# Redesigning a nanobody against a Nocardia SnoaL-like protein

The target, a SnoaL-like domain-containing protein from Nocardia: MGTTPIEPRALTEREIGVVTRLLSAGAAGSADYLAQIPSARIIATWGAGSPSVDVVVSAASATASGVTDGIFASGGVTDRAGAPIGEVMLWVEHGRLSAIEYAWYTDARPTSLPDPAQIEV

The starting binder, a 126-residue nanobody: QVQLVESGGGLVQAGGSLRLSCAASGNFAEVVIVGWYRQTPGSQRELVATIVYINGRQAGNTNYVDSVKGRFTISGDNAKNTVYLQMSSLKPEDTAVYYCNLYQVDIDTVSVGDYWGQGTQVTVSS

The site is mostly helical. Target residues I16, T20, L34, A35, I37 and P38 form a largely nonpolar surface, accompanied by the charged E13, R21 and D32. The nanobody's CDR1 and CDR2 loops gather around target L34, its framework meets a loop at target A62, and CDR3 spans target I16, P38 and P116. Numbering is sequential along each chain and follows no antibody scheme.

Every structure and effect here is computed by a predictive model, not measured. Each mutant is compared with the parent sequence, meaning the best design so far.

## V105→I

Does the binder attach to the target better after V105→I?

Prediction: Yes, it attaches better.

In CDR3, both valine and isoleucine rest against target I16 and T20. The extra carbon probably fills this nonpolar spot more snugly, although binder V31 loses touch with target T20, and binder V52 with target L34. I105 joins the parent sequence.

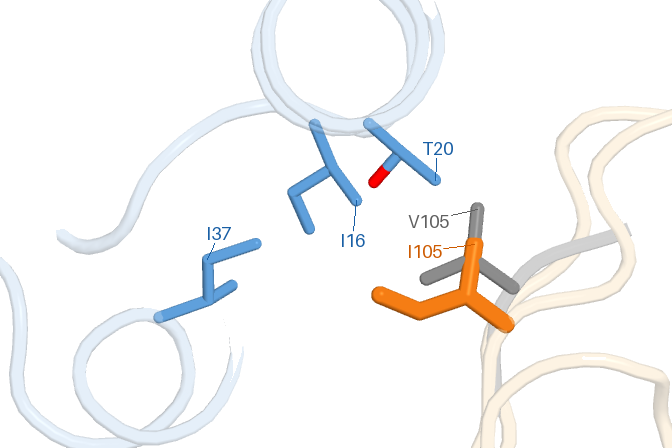
V105→I beside target I16, T20 and I37, with the old side chain in gray, the new one in orange and target residues in blue. Only one of the repeated predictions is pictured each time, with dashes for its possible hydrogen bonds; the discussion ignores those that don't recur across predictions.

## A59→M

Briefly, what does A59→M do to binding?

Prediction: It impairs it.

This CDR2 alanine only grazes target A31, and the longer methionine does no more. The contacts don't explain the decline, and A59 stays.

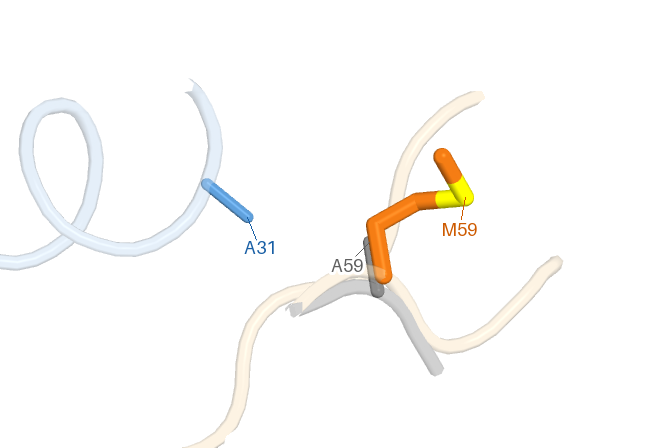
A59→M near target A31.

## V112→R

Is there any binding penalty or bonus from V112→R?

Prediction: A penalty, and a large one.

V112 in CDR3 sits against target I16. With arginine, the model cannot place the binder reliably, so there are no new contacts to read. A long, charged side chain is plausibly a poor partner for that isoleucine. Valine stays.

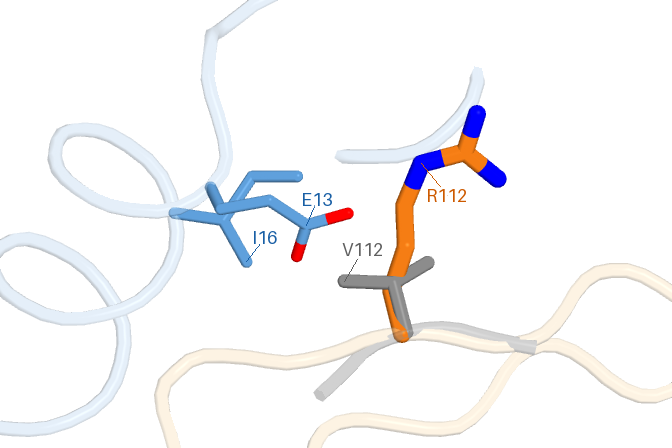
V112→R with target E13 and I16.

## T50→Y

In what direction, if any, does T50→Y move binding?

Prediction: Upward.

Threonine at this CDR2 position hardly reaches target A35. Tyrosine lies against both A35 and D32 on the target and hydrogen-bonds to D32, suggesting that its ring spans a gap and delivers the hydroxyl to a good acceptor.

Binder V52 shifts from target A35 to A31, and the backbone of binder N61 gives up its own hydrogen bond to D32. Y50 is carried forward with I105.

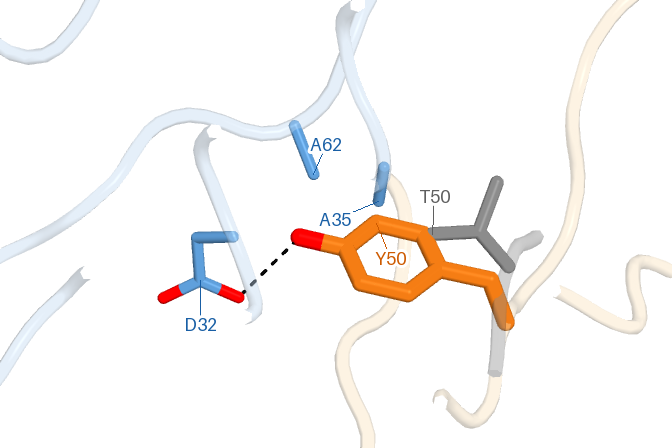
T50→Y with target D32, A35 and A62.

## Y103→W

What is Y103→W likely to do to binding?

Prediction: Likely diminish it sharply.

Y103 in CDR3 leans on target I37 and P38. Tryptophan keeps both and also reaches target I16, but binder V110 comes away from target P116. The larger ring may disturb how the loop sits, and the parent sequence keeps tyrosine.

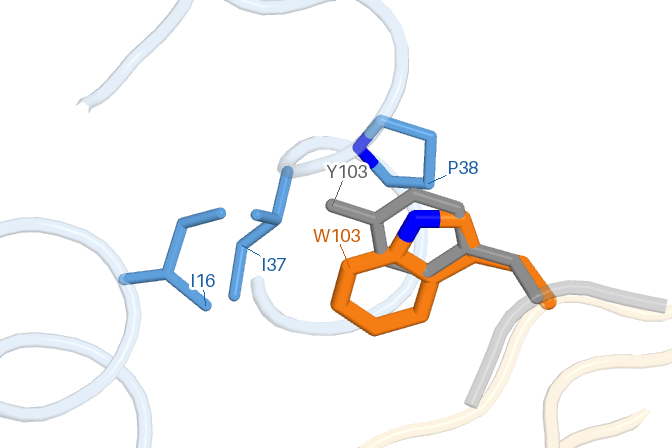
Y103→W with target I16, I37 and P38.

## I105→Y

Does I105→Y make a better, worse or equivalent binder?

Prediction: A much worse binder.

Isoleucine fits against target I16 and T20, whereas the tyrosine mutant yields no dependable model of the complex. The space beneath this part of CDR3 may be too tight for a rigid aromatic ring. I105 remains.

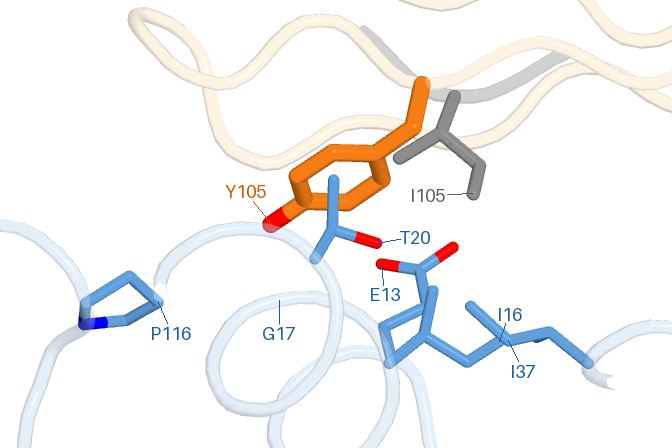
I105→Y amid target E13, I16, G17, T20, I37 and P116.

## V110→Y

After V110→Y, does the nanobody hold the target better than before?

Prediction: Yes, it holds on better.

In the parent sequence, this CDR3 valine touches target E13 and P116. Tyrosine keeps P116 and trades E13 for G17. Glycine has no side chain, so it may leave an open patch of helix that suits a flat ring.

The gain comes even though binder I33 parts from target P38, and binder I105 and I107 from target T20. The parent sequence now carries Y50, I105 and Y110.

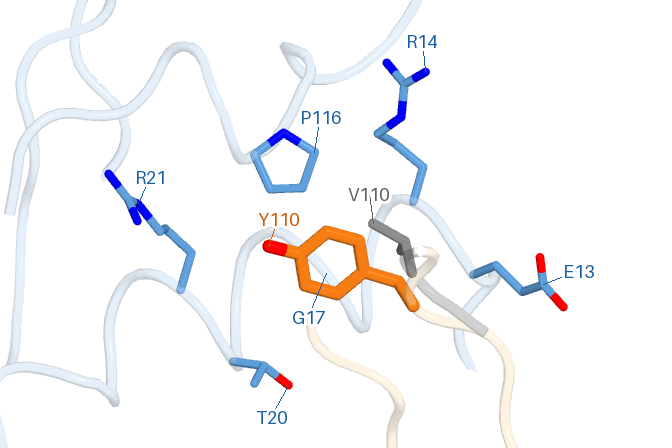
V110→Y with target E13, R14, G17, T20, R21 and P116.

## Y103→W alongside Y110

In short, how does Y103→W affect binding now that Y110 is present?

Prediction: It impairs it severely.

Tryptophan again adds target I16 to tyrosine's contacts with I37 and P38. This time binder I105 regains target T20, while framework residue N63 loses a hydrogen bond to the backbone of target T63. A large drop in both backgrounds suggests that the bigger ring itself fits poorly. Y103 stays.

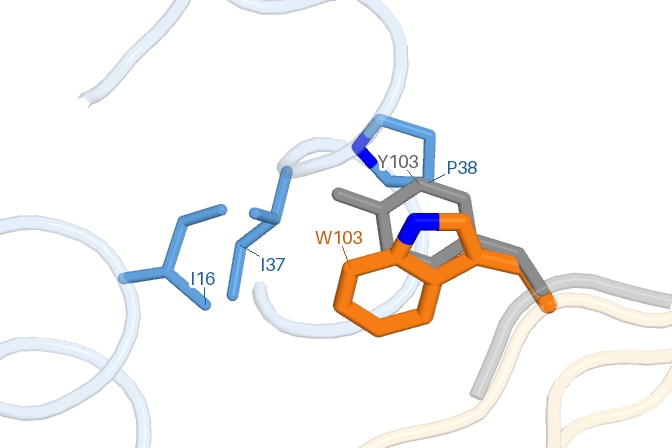
Y103→W beside target I16, I37 and P38.

## T109→L

Does T109→L bring a binding bonus, a penalty or neither?

Prediction: A penalty.

Neither side chain makes lasting contact with the target from this CDR3 position. Binder I105 and I107 regain target T20, but neighboring Y110 slips off target G17. The effect may therefore be indirect, acting through the shape of the loop. Threonine is retained.

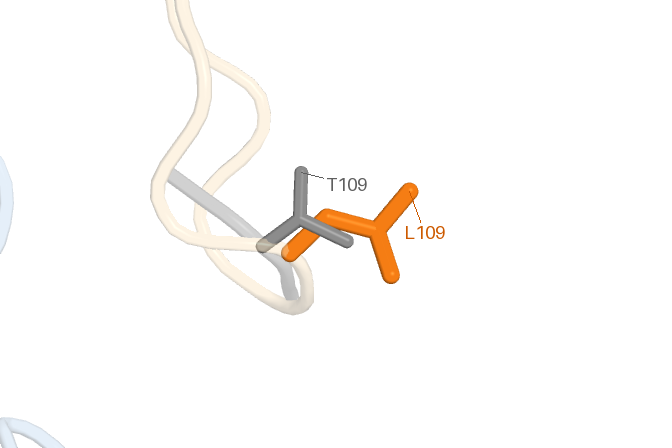
T109→L, with no target residue near enough to be drawn.

## Y103→R

Which way, if at all, does Y103→R shift binding?

Prediction: Downward.

Arginine keeps tyrosine's contact with target P38 but not with I37, which binder I105 picks up. Binder Y110 adds target E13 and I16, but binder V31 leaves target L34, binder Y50 no longer packs against target D32, and binder N63 loses its hydrogen bond to target T63. A flexible, charged chain seems an imperfect stand-in for the ring, so the substitution is dropped.

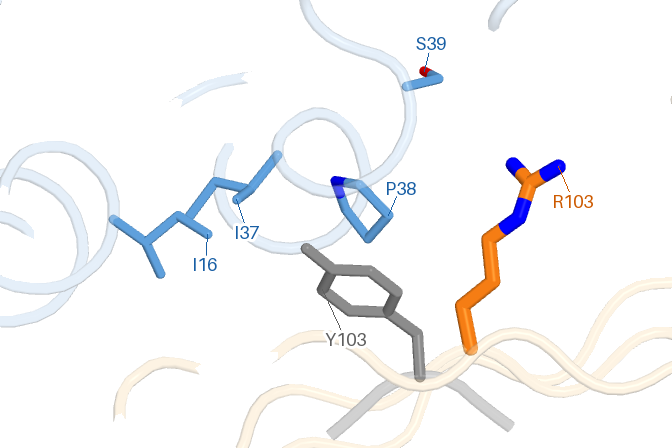
Y103→R with target I16, I37, P38 and S39.

## Y110→R

What is the likely effect of Y110→R on binding?

Prediction: It likely weakens it a great deal.

Arginine stays on target P116 and forms a salt bridge with target D115, and binder I107 recovers target T20. However, tyrosine's contact with target G17 is gone, and the new positive charge sits close to target R14. Repulsion and the missing ring probably outweigh the salt bridge. Y110 is kept.

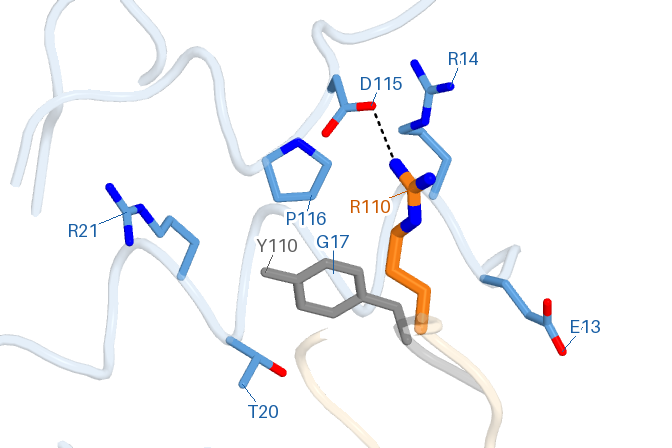
Y110→R among target residues including R14, G17, D115 and P116.

## I105→W

How does the I105→W mutant rate as a binder: better, worse or equivalent?

Prediction: Far worse.

Isoleucine now touches only target I16. Tryptophan adds target L34 and I37 and a hydrogen bond to T20, and binder I33, I107 and Y110 gain contacts too.

In exchange, binder Y103 loses target I37, binder Y50 its packing against target D32, and binder N63 its hydrogen bond to target T63. As with tyrosine here, bulk is the likely problem: the ring seems to make its contacts at the expense of others. Isoleucine stays.

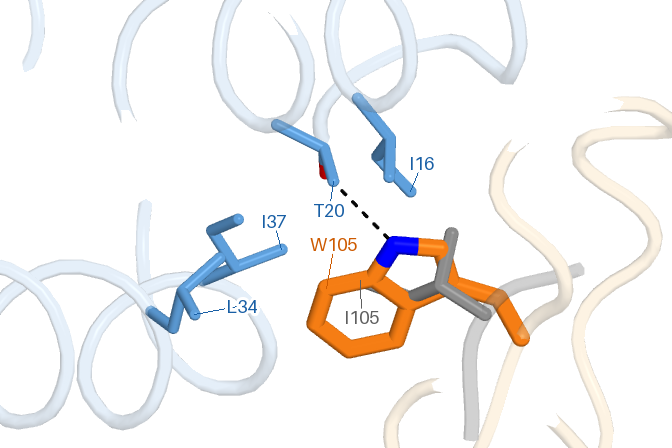
I105→W with target I16, T20, L34 and I37.

## Y50→R

Is attachment to the target any better after Y50→R?

Prediction: No, the binder attaches far less well.

Arginine might be expected to pair with target D32, tyrosine's hydrogen-bond partner. Instead it lies along target A35 and P38, hydrogen-bonding to the A35 backbone and to S39.

Among other shifts, binder N61 recovers its backbone bond to D32, while binder N63 loses its bond to target T63. The new polar contacts apparently cannot replace tyrosine's fit, and Y50 remains.

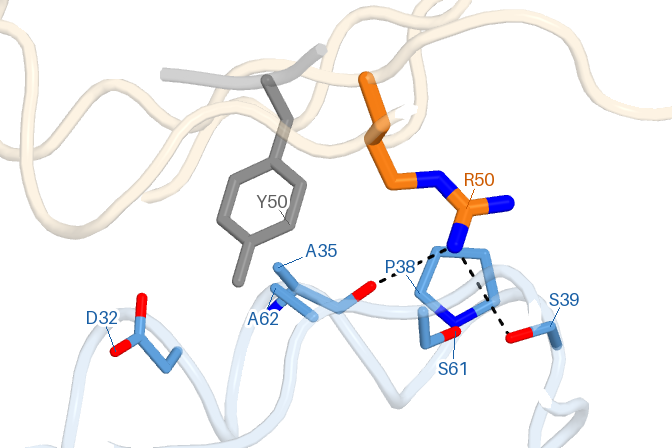
Y50→R with target D32, A35, P38, S39, S61 and A62.

## Y50→L

Put simply, what does Y50→L mean for binding?

Prediction: It impairs it.

Leucine keeps target A35 but loses both the packing and the hydrogen bond with target D32. As with arginine, binder N61 bonds to D32 again and binder N63 lets go of target T63. Nonpolar contact alone appears insufficient, since tyrosine is the only side chain tried here that engages D32. The parent sequence is unchanged.

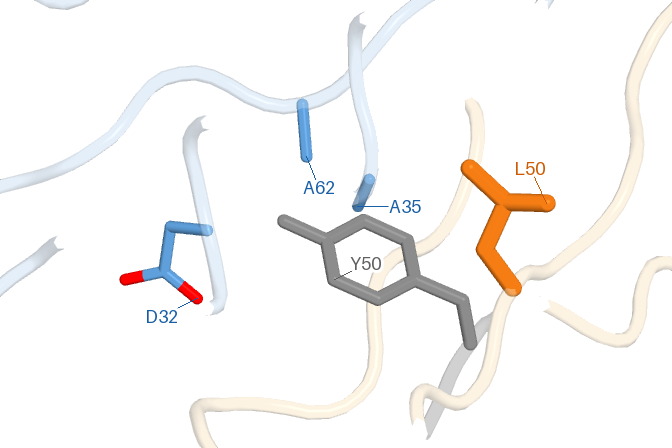
Y50→L with target D32, A35 and A62.

## Y103→L

Any cost or benefit to binding from Y103→L?

Prediction: A heavy cost.

With leucine replacing the ring that covers target I37 and P38, no trustworthy arrangement of the complex emerges. Together with tryptophan and arginine, this suggests that tyrosine's size and shape matter more than hydrophobicity alone. Y103 stays.

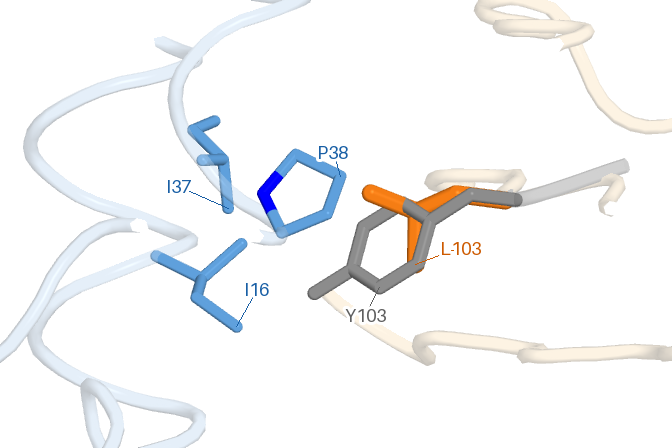
Y103→L with target I16, I37 and P38.

## V31→I

In which direction, if any, does V31→I take binding?

Prediction: Neither; it stays about where it is.

Both side chains touch target L34 from CDR1, and the extra carbon finds no new partner. Elsewhere, binder V112 loses contact with target I16. With no clear advantage to isoleucine, V31 is kept.

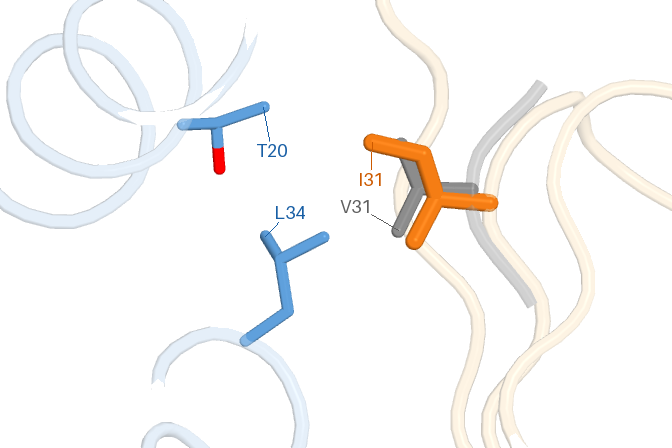
V31→I with target T20 and L34.

## The resulting design

The best design is T50→Y/V105→I/V110→Y. Its interface is modelled with confidence, and it is predicted to bind far better than the starting nanobody.

Its sequence: QVQLVESGGGLVQAGGSLRLSCAASGNFAEVVIVGWYRQTPGSQRELVAYIVYINGRQAGNTNYVDSVKGRFTISGDNAKNTVYLQMSSLKPEDTAVYYCNLYQIDIDTYSVGDYWGQGTQVTVSS

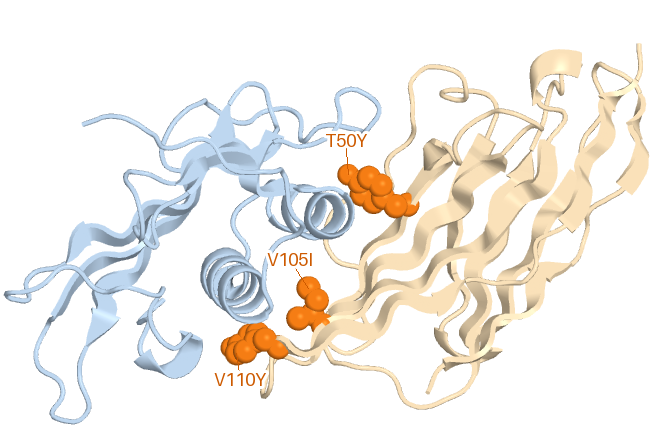
The whole final complex, with the target in pale blue, the binder in pale orange and the side chains changed by T50→Y/V105→I/V110→Y as orange spheres.

## What this target wants from a binder

The predictions favor tyrosine at three binder positions: 50, to cover target A35 and hydrogen-bond to D32; 103, to rest on target I37 and P38; and 110, to lie against target G17 and P116. Against target I16 they favor compact, branched, nonpolar side chains, with isoleucine at 105 and valine at 112. Either valine or isoleucine serves at binder position 31, beside target L34.

They disfavor arginine at binder positions 50, 103, 110 and 112, even where it makes a salt bridge. They also argue against large aromatic rings at 105, tryptophan at 103, and leucine in place of tyrosine at 50 or 103. Positions with little or no target contact still matter, as methionine at 59 and leucine at 109 both lower predicted binding.

The hydrogen bond from binder N63 to the target T63 backbone looks worth preserving, since it disappears in several poorer mutants, though none tests it alone. Overall, the predictions favor side chains that fit their own patch of the target over those that simply touch more of it.